How a small helical binder meets a DUF1795 domain-containing protein

The target is a DUF1795 domain-containing protein from an unclassified member of the Armatimonadota; the sequence shown may be one domain of it. The binder is a 64-residue minibinder. Every structure here is a model, and every effect on binding is an estimate drawn from such models that no experiment has yet tested.

Target sequence: MTALLLGLATVPAWNENPVGVAAQWPQPPQARELATGTSFNQRFAYELVQGSAIYRVDMMELKPEALTGRNDIQLLDTGMRGAETLKQFRPLRVTTTRVDAHMARRWDVQVDKGPLIRHLLVVKRPWMVHALYIGDKQDADTKATNEFFGSLKINTPQQ
Starting binder sequence: MPKFGGDKSDKKYVEKLLDTVFEKLPKPYKVALVYLYYKLSKGLYSDAAVSLYDIVTDYIEENK

This is the structural model for those sequences.
């Protein structure tokens, strides 16, 4: 806990991620800082490559300008926009739900003759948290993949 | 959130490329290509460049 005082440029490990997300990974992920562009104050990726399967959680802290005048559904809609770029990435089984108290959306993308992408996007203002799996459809319902998505928690701190 | 490929002709080209190549690719390359596209669609260009480099170097190594 005290070892990080000198490493301000260091990306926090998963167990110390800035949003307080908990999830069960098949193996510990690698952490990376991502480019923020003009829309984000901070952006991190947590990634595990396991054979031909990919598990990833992105965390994006939105600037106030990106939040103002938008409700949570609008933020989720914007985060899904990649699905509108190619016919192969059309969302399937779209469900608006919650992760703890936070508005969330799940959807799958089945790339024709290709992998399945499973998405879970969560709004915890000022953050967006985006969990995804890319891999074979047959492996999308394994214990490891179901635990990755099913265990995801975003706890509200006590006063 | 950043966009990938604001030009519709680029979109059609990528769609045709995906349709043409997927049947012939081994599974790891299919996953890697889809992951590359995902990163581009999120404006993660540096992250995507590493993926592209890895895809290309793996392909060259397999076909020496």

The starting design presents two helices to the target. On helix 1, the binder's Lys11, Val14 and Glu15 lie against the target's Leu86, part of a loop that also supplies Thr85, Lys87, Gln88 and Phe89. Further along, Asp19 forms a salt bridge with the target's Lys87, and Phe22 rests on Val111. On helix 2, Val31 and Val34 cover a largely nonpolar patch that includes the target's Ile54, Val111, Pro115 and Ile117. Nearby, Tyr35 hydrogen-bonds to Glu47 and Arg56, Tyr37 reaches the Leu86 loop, and Tyr38 sits on His119, His130 and Leu132. In the loop after helix 2, Asp47 pairs with the target's Arg32 and Arg56. This design is the first incumbent, and each candidate below is compared with the incumbent of its moment.

The first candidate carries one substitution on helix 1, leucine 18 to glutamate. It is predicted to bind far worse, so the starting design remains the incumbent. Leu18 makes only light contact with the target's Leu86, Gln88 and Phe89. With glutamate, the model finds no dependable placement, so new contacts cannot be read. A likely reason is that a charged side chain is poorly suited to a spot beside Leu86 and Phe89.

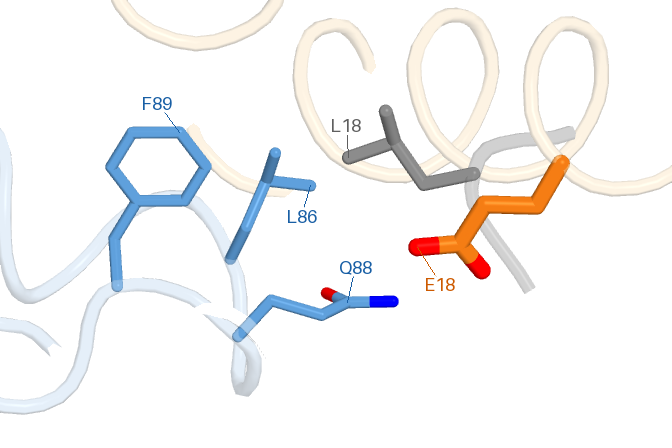
Leucine 18 to glutamate, with the old side chain in gray, the new one in orange and the target's Leu86, Gln88 and Phe89 in blue. In every panel, a dashed line is a polar contact in that particular model; only those that persist from model to model count as bonds in the text.

The next candidate has phenylalanine 4 to tyrosine, in the loop before helix 1. Predicted affinity is essentially unchanged, and the incumbent stays. Phe4 has no lasting contact with the target. Tyr4 gains many: its backbone hydrogen-bonds to the target's Ser39, its side chain hydrogen-bonds to the backbone of Leu75, and it rests against Phe40, Leu62, Leu75, Thr78, Gly79 and Met128. The contacts do not explain why so much new surface brings no predicted gain.

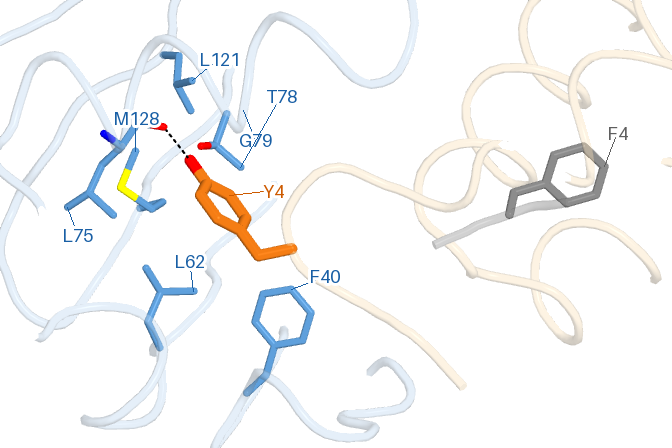
Phenylalanine 4 to tyrosine, with the target's Phe40, Leu62, Leu75, Thr78, Gly79, Leu121 and Met128.

Another candidate changes proline 2 to tryptophan, near the start of the chain. It scores level with the incumbent, which is kept. Neither Pro2 nor Trp2 holds a lasting contact with the target. The flat result is therefore unsurprising: a large aromatic ring can contribute little directly if it does not settle on a partner.

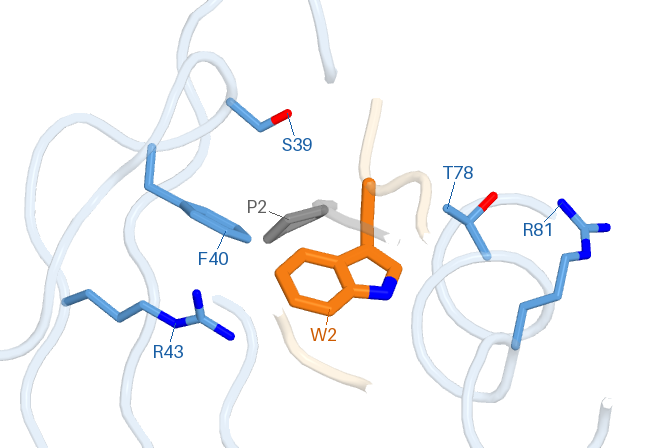
Proline 2 to tryptophan, with the target's Ser39, Phe40, Arg43, Thr78 and Arg81.

On helix 2, a candidate carries tyrosine 35 to tryptophan. Its predicted affinity is lower, and the incumbent is unchanged. Tyr35 hydrogen-bonds to the target's Glu47 and Arg56 and packs against both, as well as Ile54 and Ile134. The tryptophan variant has no trustworthy modelled placement. Tryptophan is aromatic too, but it is larger and has no hydroxyl group, which may be why it is a poor stand-in at a site that mixes polar and greasy neighbors.

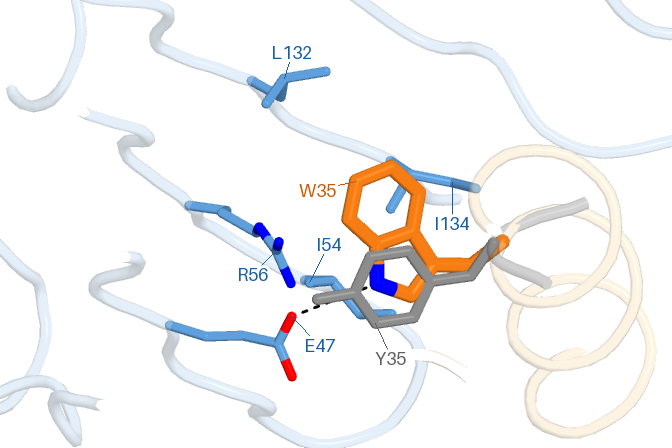
Tyrosine 35 to tryptophan, with the target's Glu47, Ile54, Arg56, Leu132 and Ile134.

Position 18 returns with leucine 18 to alanine. This is a predicted loss, and leucine stays in the incumbent. The light contacts of Leu18 with the target's Leu86, Gln88 and Phe89 are the ones at stake, and again the variant's placement is too uncertain to read. Alanine is nonpolar but small, so the result suggests that avoiding charge is not enough here and that side-chain size also counts.

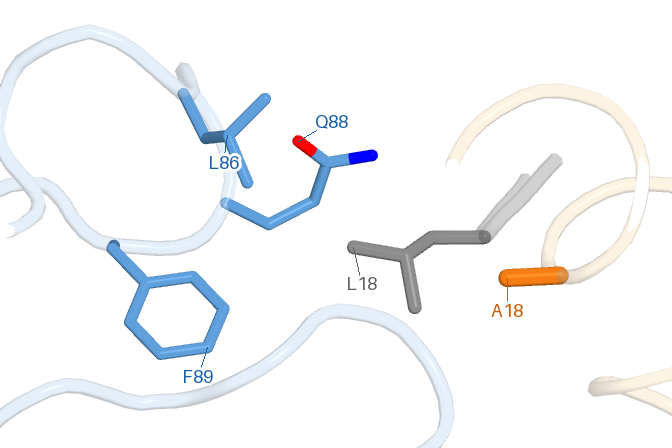
Leucine 18 to alanine, with the target's Leu86, Gln88 and Phe89.

One helical turn earlier, a candidate has glutamate 15 to tyrosine. It is predicted to bind about as well as the incumbent, which is retained. Glu15 packs on the target's Leu86, Lys87 and Gln88, its side chain hydrogen-bonds to the backbone of Lys87, and its own backbone hydrogen-bonds to Gln88. Tyr15 keeps only the packing on Leu86, while the binder's Val31 gains contact with Ile134. The aromatic ring's hold on Leu86 may roughly offset the lost polar contacts.

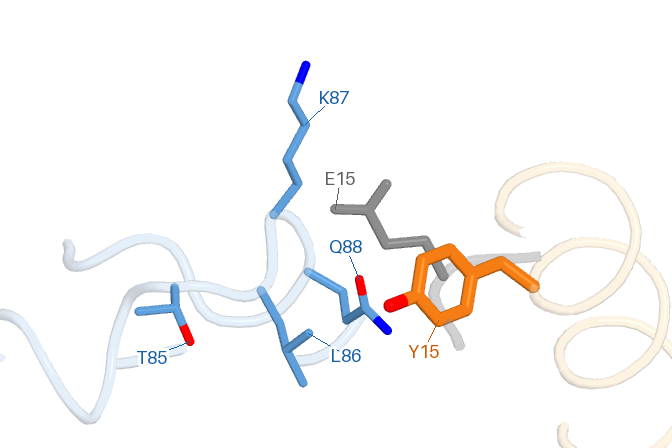
Glutamate 15 to tyrosine, with the target's Thr85, Leu86, Lys87 and Gln88.

A further candidate at position 18 makes leucine 18 to phenylalanine. Predicted affinity is higher, and this design becomes the new incumbent. Where Leu18 touched the target lightly, Phe18 packs on Gln88, Phe89 and Val111. Elsewhere, the binder's Asp47 gains packing on Leu34. The larger, nonpolar ring probably fills this greasy site better than leucine, in keeping with the results for glutamate and alanine.

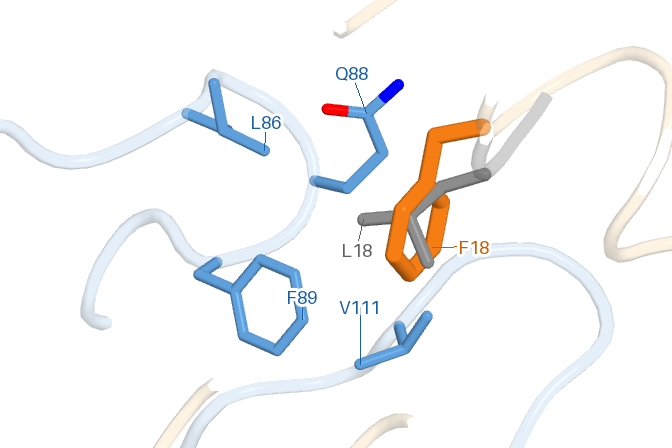
Leucine 18 to phenylalanine, with the target's Leu86, Gln88, Phe89 and Val111.

The next candidate combines two substitutions, phenylalanine 4 to serine and phenylalanine 22 to tryptophan. It scores far below the incumbent, so neither is carried forward. Phe4 has no lasting target contact, whereas Phe22 on helix 1 packs on the target's Val111, Gly114 and Pro115. The model places neither new side chain reliably. Tryptophan may be too large for the site Phe22 occupies, but no variant separates the two changes, so the loss cannot be assigned.

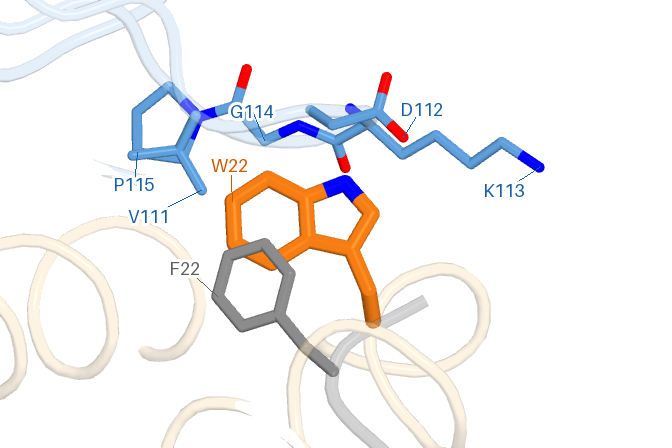
Phenylalanine 22 to tryptophan, with the target's Val111, Asp112, Lys113, Gly114 and Pro115.

Near the end of helix 2, a candidate has serine 41 to phenylalanine. This is a large predicted loss, and serine remains in the incumbent. The backbone of Ser41 hydrogen-bonds to the backbone of the target's Ala83. The phenylalanine variant has no dependable placement to compare. Since the bond does not involve the side chain, a plausible reading is that a bulky ring crowds two backbones that need to come close.

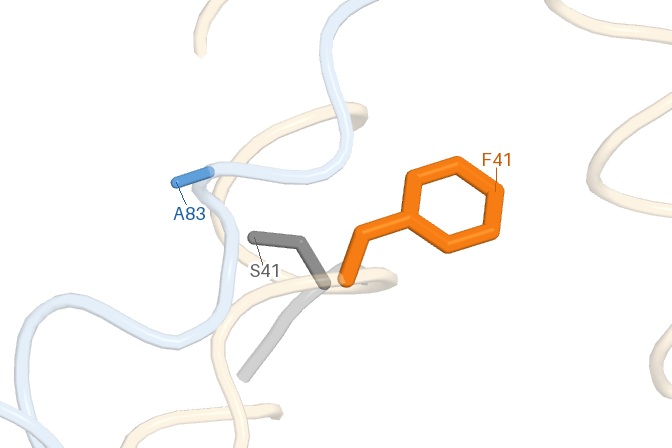
Serine 41 to phenylalanine, with the target's Ala83.

A candidate on helix 1 changes lysine 11 to valine. It is predicted to bind better and becomes the incumbent. Lys11 hydrogen-bonds to the backbone of the target's Thr85 and packs on Leu86; Val11 has no lasting contact. The neighbors shift instead. Glu15 now hydrogen-bonds to Thr85, Phe18 packs on Leu86 and Tyr37 packs on Glu84, while Val14 leaves Leu86 and Glu15 gives up its contacts with Lys87. The gain may come through these rearrangements, but the contacts do not settle it.

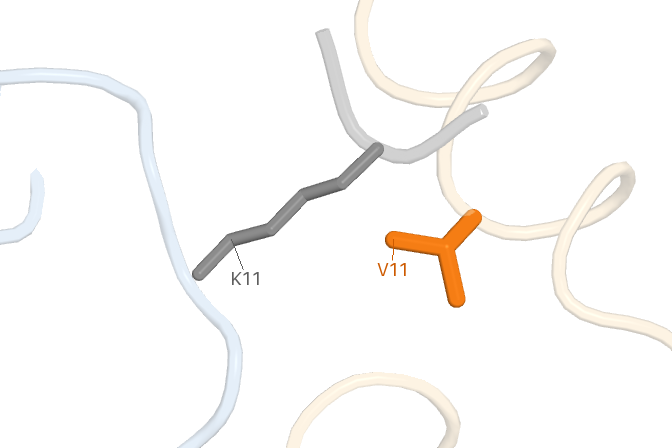
Lysine 11 to valine, where no target residue is close enough to be drawn.

The following candidate pairs glutamate 23 to aspartate with serine 41 to isoleucine. Predicted affinity falls sharply, and both are dropped. Asp23 keeps the packing and salt bridge that Glu23 makes with the target's Lys113. Ile41 still packs on Ala83 and Glu84, but the backbone bond to Ala83 is gone. Tyr38 gains a hydrogen bond to His130, yet Asp47 loses its salt bridge with Arg32 and its packing on Leu34. Bulk at 41 is a reasonable suspect, given the phenylalanine result, though this pair does not isolate it.

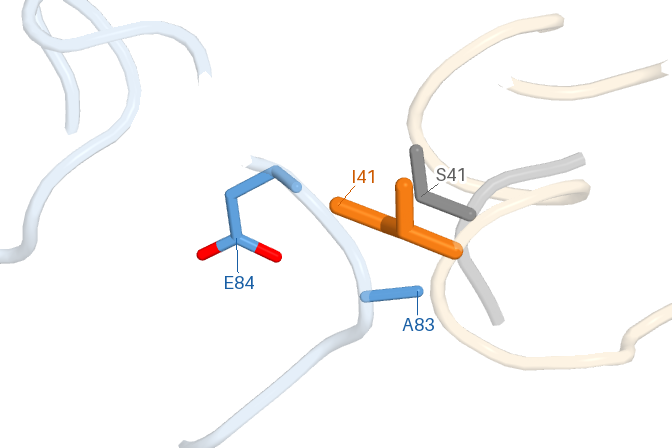
Serine 41 to isoleucine, with the target's Ala83 and Glu84.

Another paired candidate has valine 11 to lysine and alanine 48 to glutamine. This is a large predicted gain, and the design becomes the incumbent. Val11 and Ala48 both lack lasting target contacts. The restored Lys11 hydrogen-bonds to the backbone of Ala83, and Gln48, in the loop after helix 2, hydrogen-bonds to Arg32 and packs on it. An earlier incumbent, with Phe18 and Lys11, differs from this design only at position 48 and ranked below the valine version. That indirect comparison points to glutamine, whose polar side chain suits an arginine, as an important part of the gain.

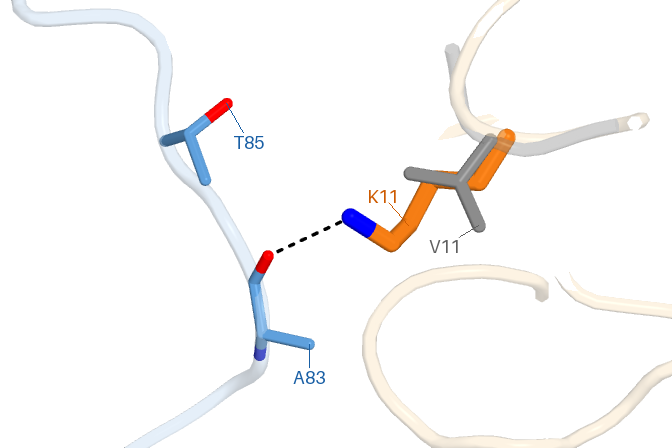
Valine 11 to lysine, with the target's Ala83 and Thr85.

Beside it in the loop, a candidate carries aspartate 47 to asparagine. It is predicted to bind far worse, and aspartate is kept. Asp47 forms salt bridges with the target's Arg32 and Arg56 and packs on Leu34; Asn47 holds no lasting contact. Other contacts vanish too: Glu23's salt bridge with Lys113, Lys27's packing on Ser52 and Tyr38's packing on His119. Asparagine is similar in size but uncharged, so losing the negative charge between two arginines is the likely cause.

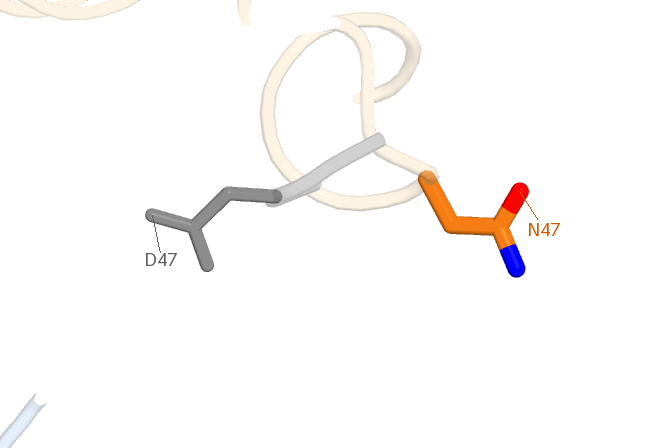
Aspartate 47 to asparagine, where no target residue is close enough to be drawn.

Back on helix 1, a candidate has phenylalanine 18 to alanine. Predicted affinity drops by a wide margin, leaving the incumbent in place. Phe18 packs on the target's Leu86 and Phe89, and the alanine variant has no placement that can be trusted. Alanine removes nearly all of the nonpolar bulk, which fits the earlier finding that it is also a poor replacement for leucine here.

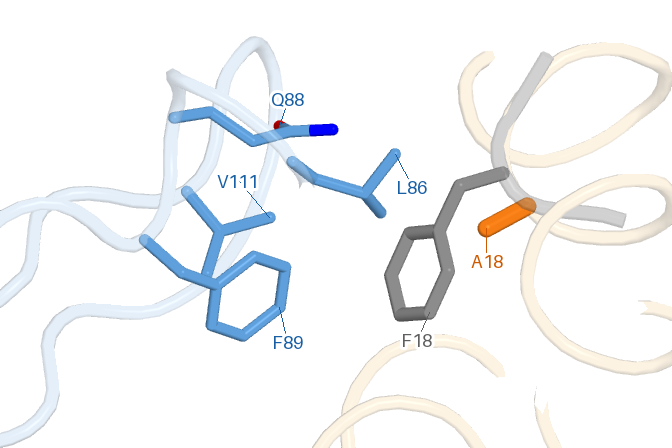
Phenylalanine 18 to alanine, with the target's Leu86, Gln88, Phe89 and Val111.

The next pair is lysine 11 to arginine and lysine 42 to glutamate. The candidate scores far below the incumbent, and both lysines stay. Arg11 only grazes Thr85, losing the hydrogen bond Lys11 makes to the backbone of Ala83. Glu42 exchanges a hydrogen bond to the backbone of Gly79 for a salt bridge with the target's Arg43. Glu15 also loses its bond to Thr85, although Asp19 gains one to Gln88. The new salt bridge evidently does not rescue the design, but the two changes cannot be judged separately.

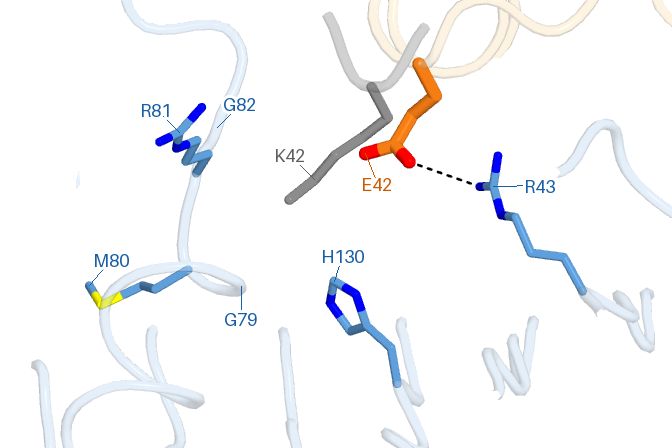
Lysine 42 to glutamate, with the target's Arg43, Gly79, Met80, Arg81, Gly82 and His130.

A candidate on helix 2 makes tyrosine 37 to proline. It brings a large predicted loss, and the incumbent stands. Tyr37 packs on the target's Glu84, Leu86 and Phe89 and hydrogen-bonds to the backbone of Thr85. No reliable placement emerges for the proline variant. Proline disfavors the interior of a helix and also lacks tyrosine's ring and hydroxyl, so it probably harms both the helix and the contact.

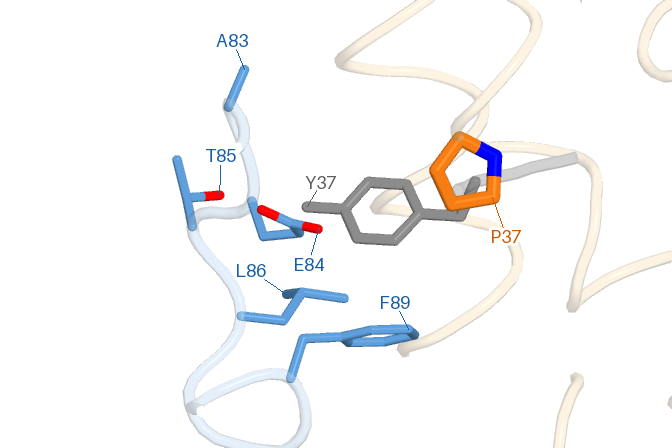
Tyrosine 37 to proline, with the target's Ala83, Glu84, Thr85, Leu86 and Phe89.

The best design overall is therefore the one that joined Lys11 and Gln48 to Phe18. It is predicted to bind far better than the starting design, from which it differs at just two positions, 18 and 48.

Final binder sequence: MPKFGGDKSDKKYVEKLFDTVFEKLPKPYKVALVYLYYKLSKGLYSDQAVSLYDIVTDYIEENK

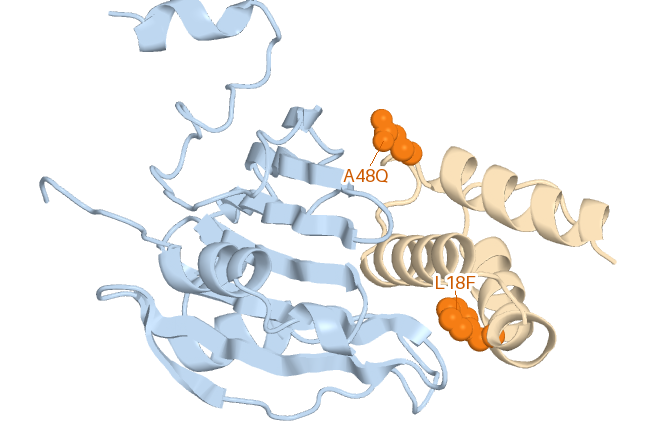
The whole final complex, with the target in pale blue, the binder in pale orange and the side chains that differ from the start as orange spheres.

Taken together, the predictions favor a binder that meets the target's Leu86 and Phe89 with a large nonpolar side chain at position 18. Phenylalanine ranks above leucine, while alanine and glutamate both fall short. On helix 2, they favor tyrosine at 35, beside Glu47 and Arg56, and at 37, against the Leu86 loop; tryptophan at 35 and proline at 37 are best avoided.

Around the target's Arg32 and Arg56, they favor a negative charge at 47, where neutral asparagine fails, and probably a polar glutamine at 48. At 41, small serine is the safer choice: phenylalanine fares badly alone, and isoleucine appears only in a failing pair. Val31 and Val34 cover nonpolar surface in the final model, and Lys27 pairs with Asp136, but these positions were never varied.

Other lessons are looser. Position 11 depends on its surroundings, since valine and lysine each appear in an improved design, and arginine was tried only alongside Glu42. Keeping Phe22 and Lys42 is prudent, though their replacements were tested only in pairs. Tyrosine at 15 or 4 and tryptophan at 2 change little, a reminder that added contacts or added bulk do not by themselves promise a stronger predicted interface.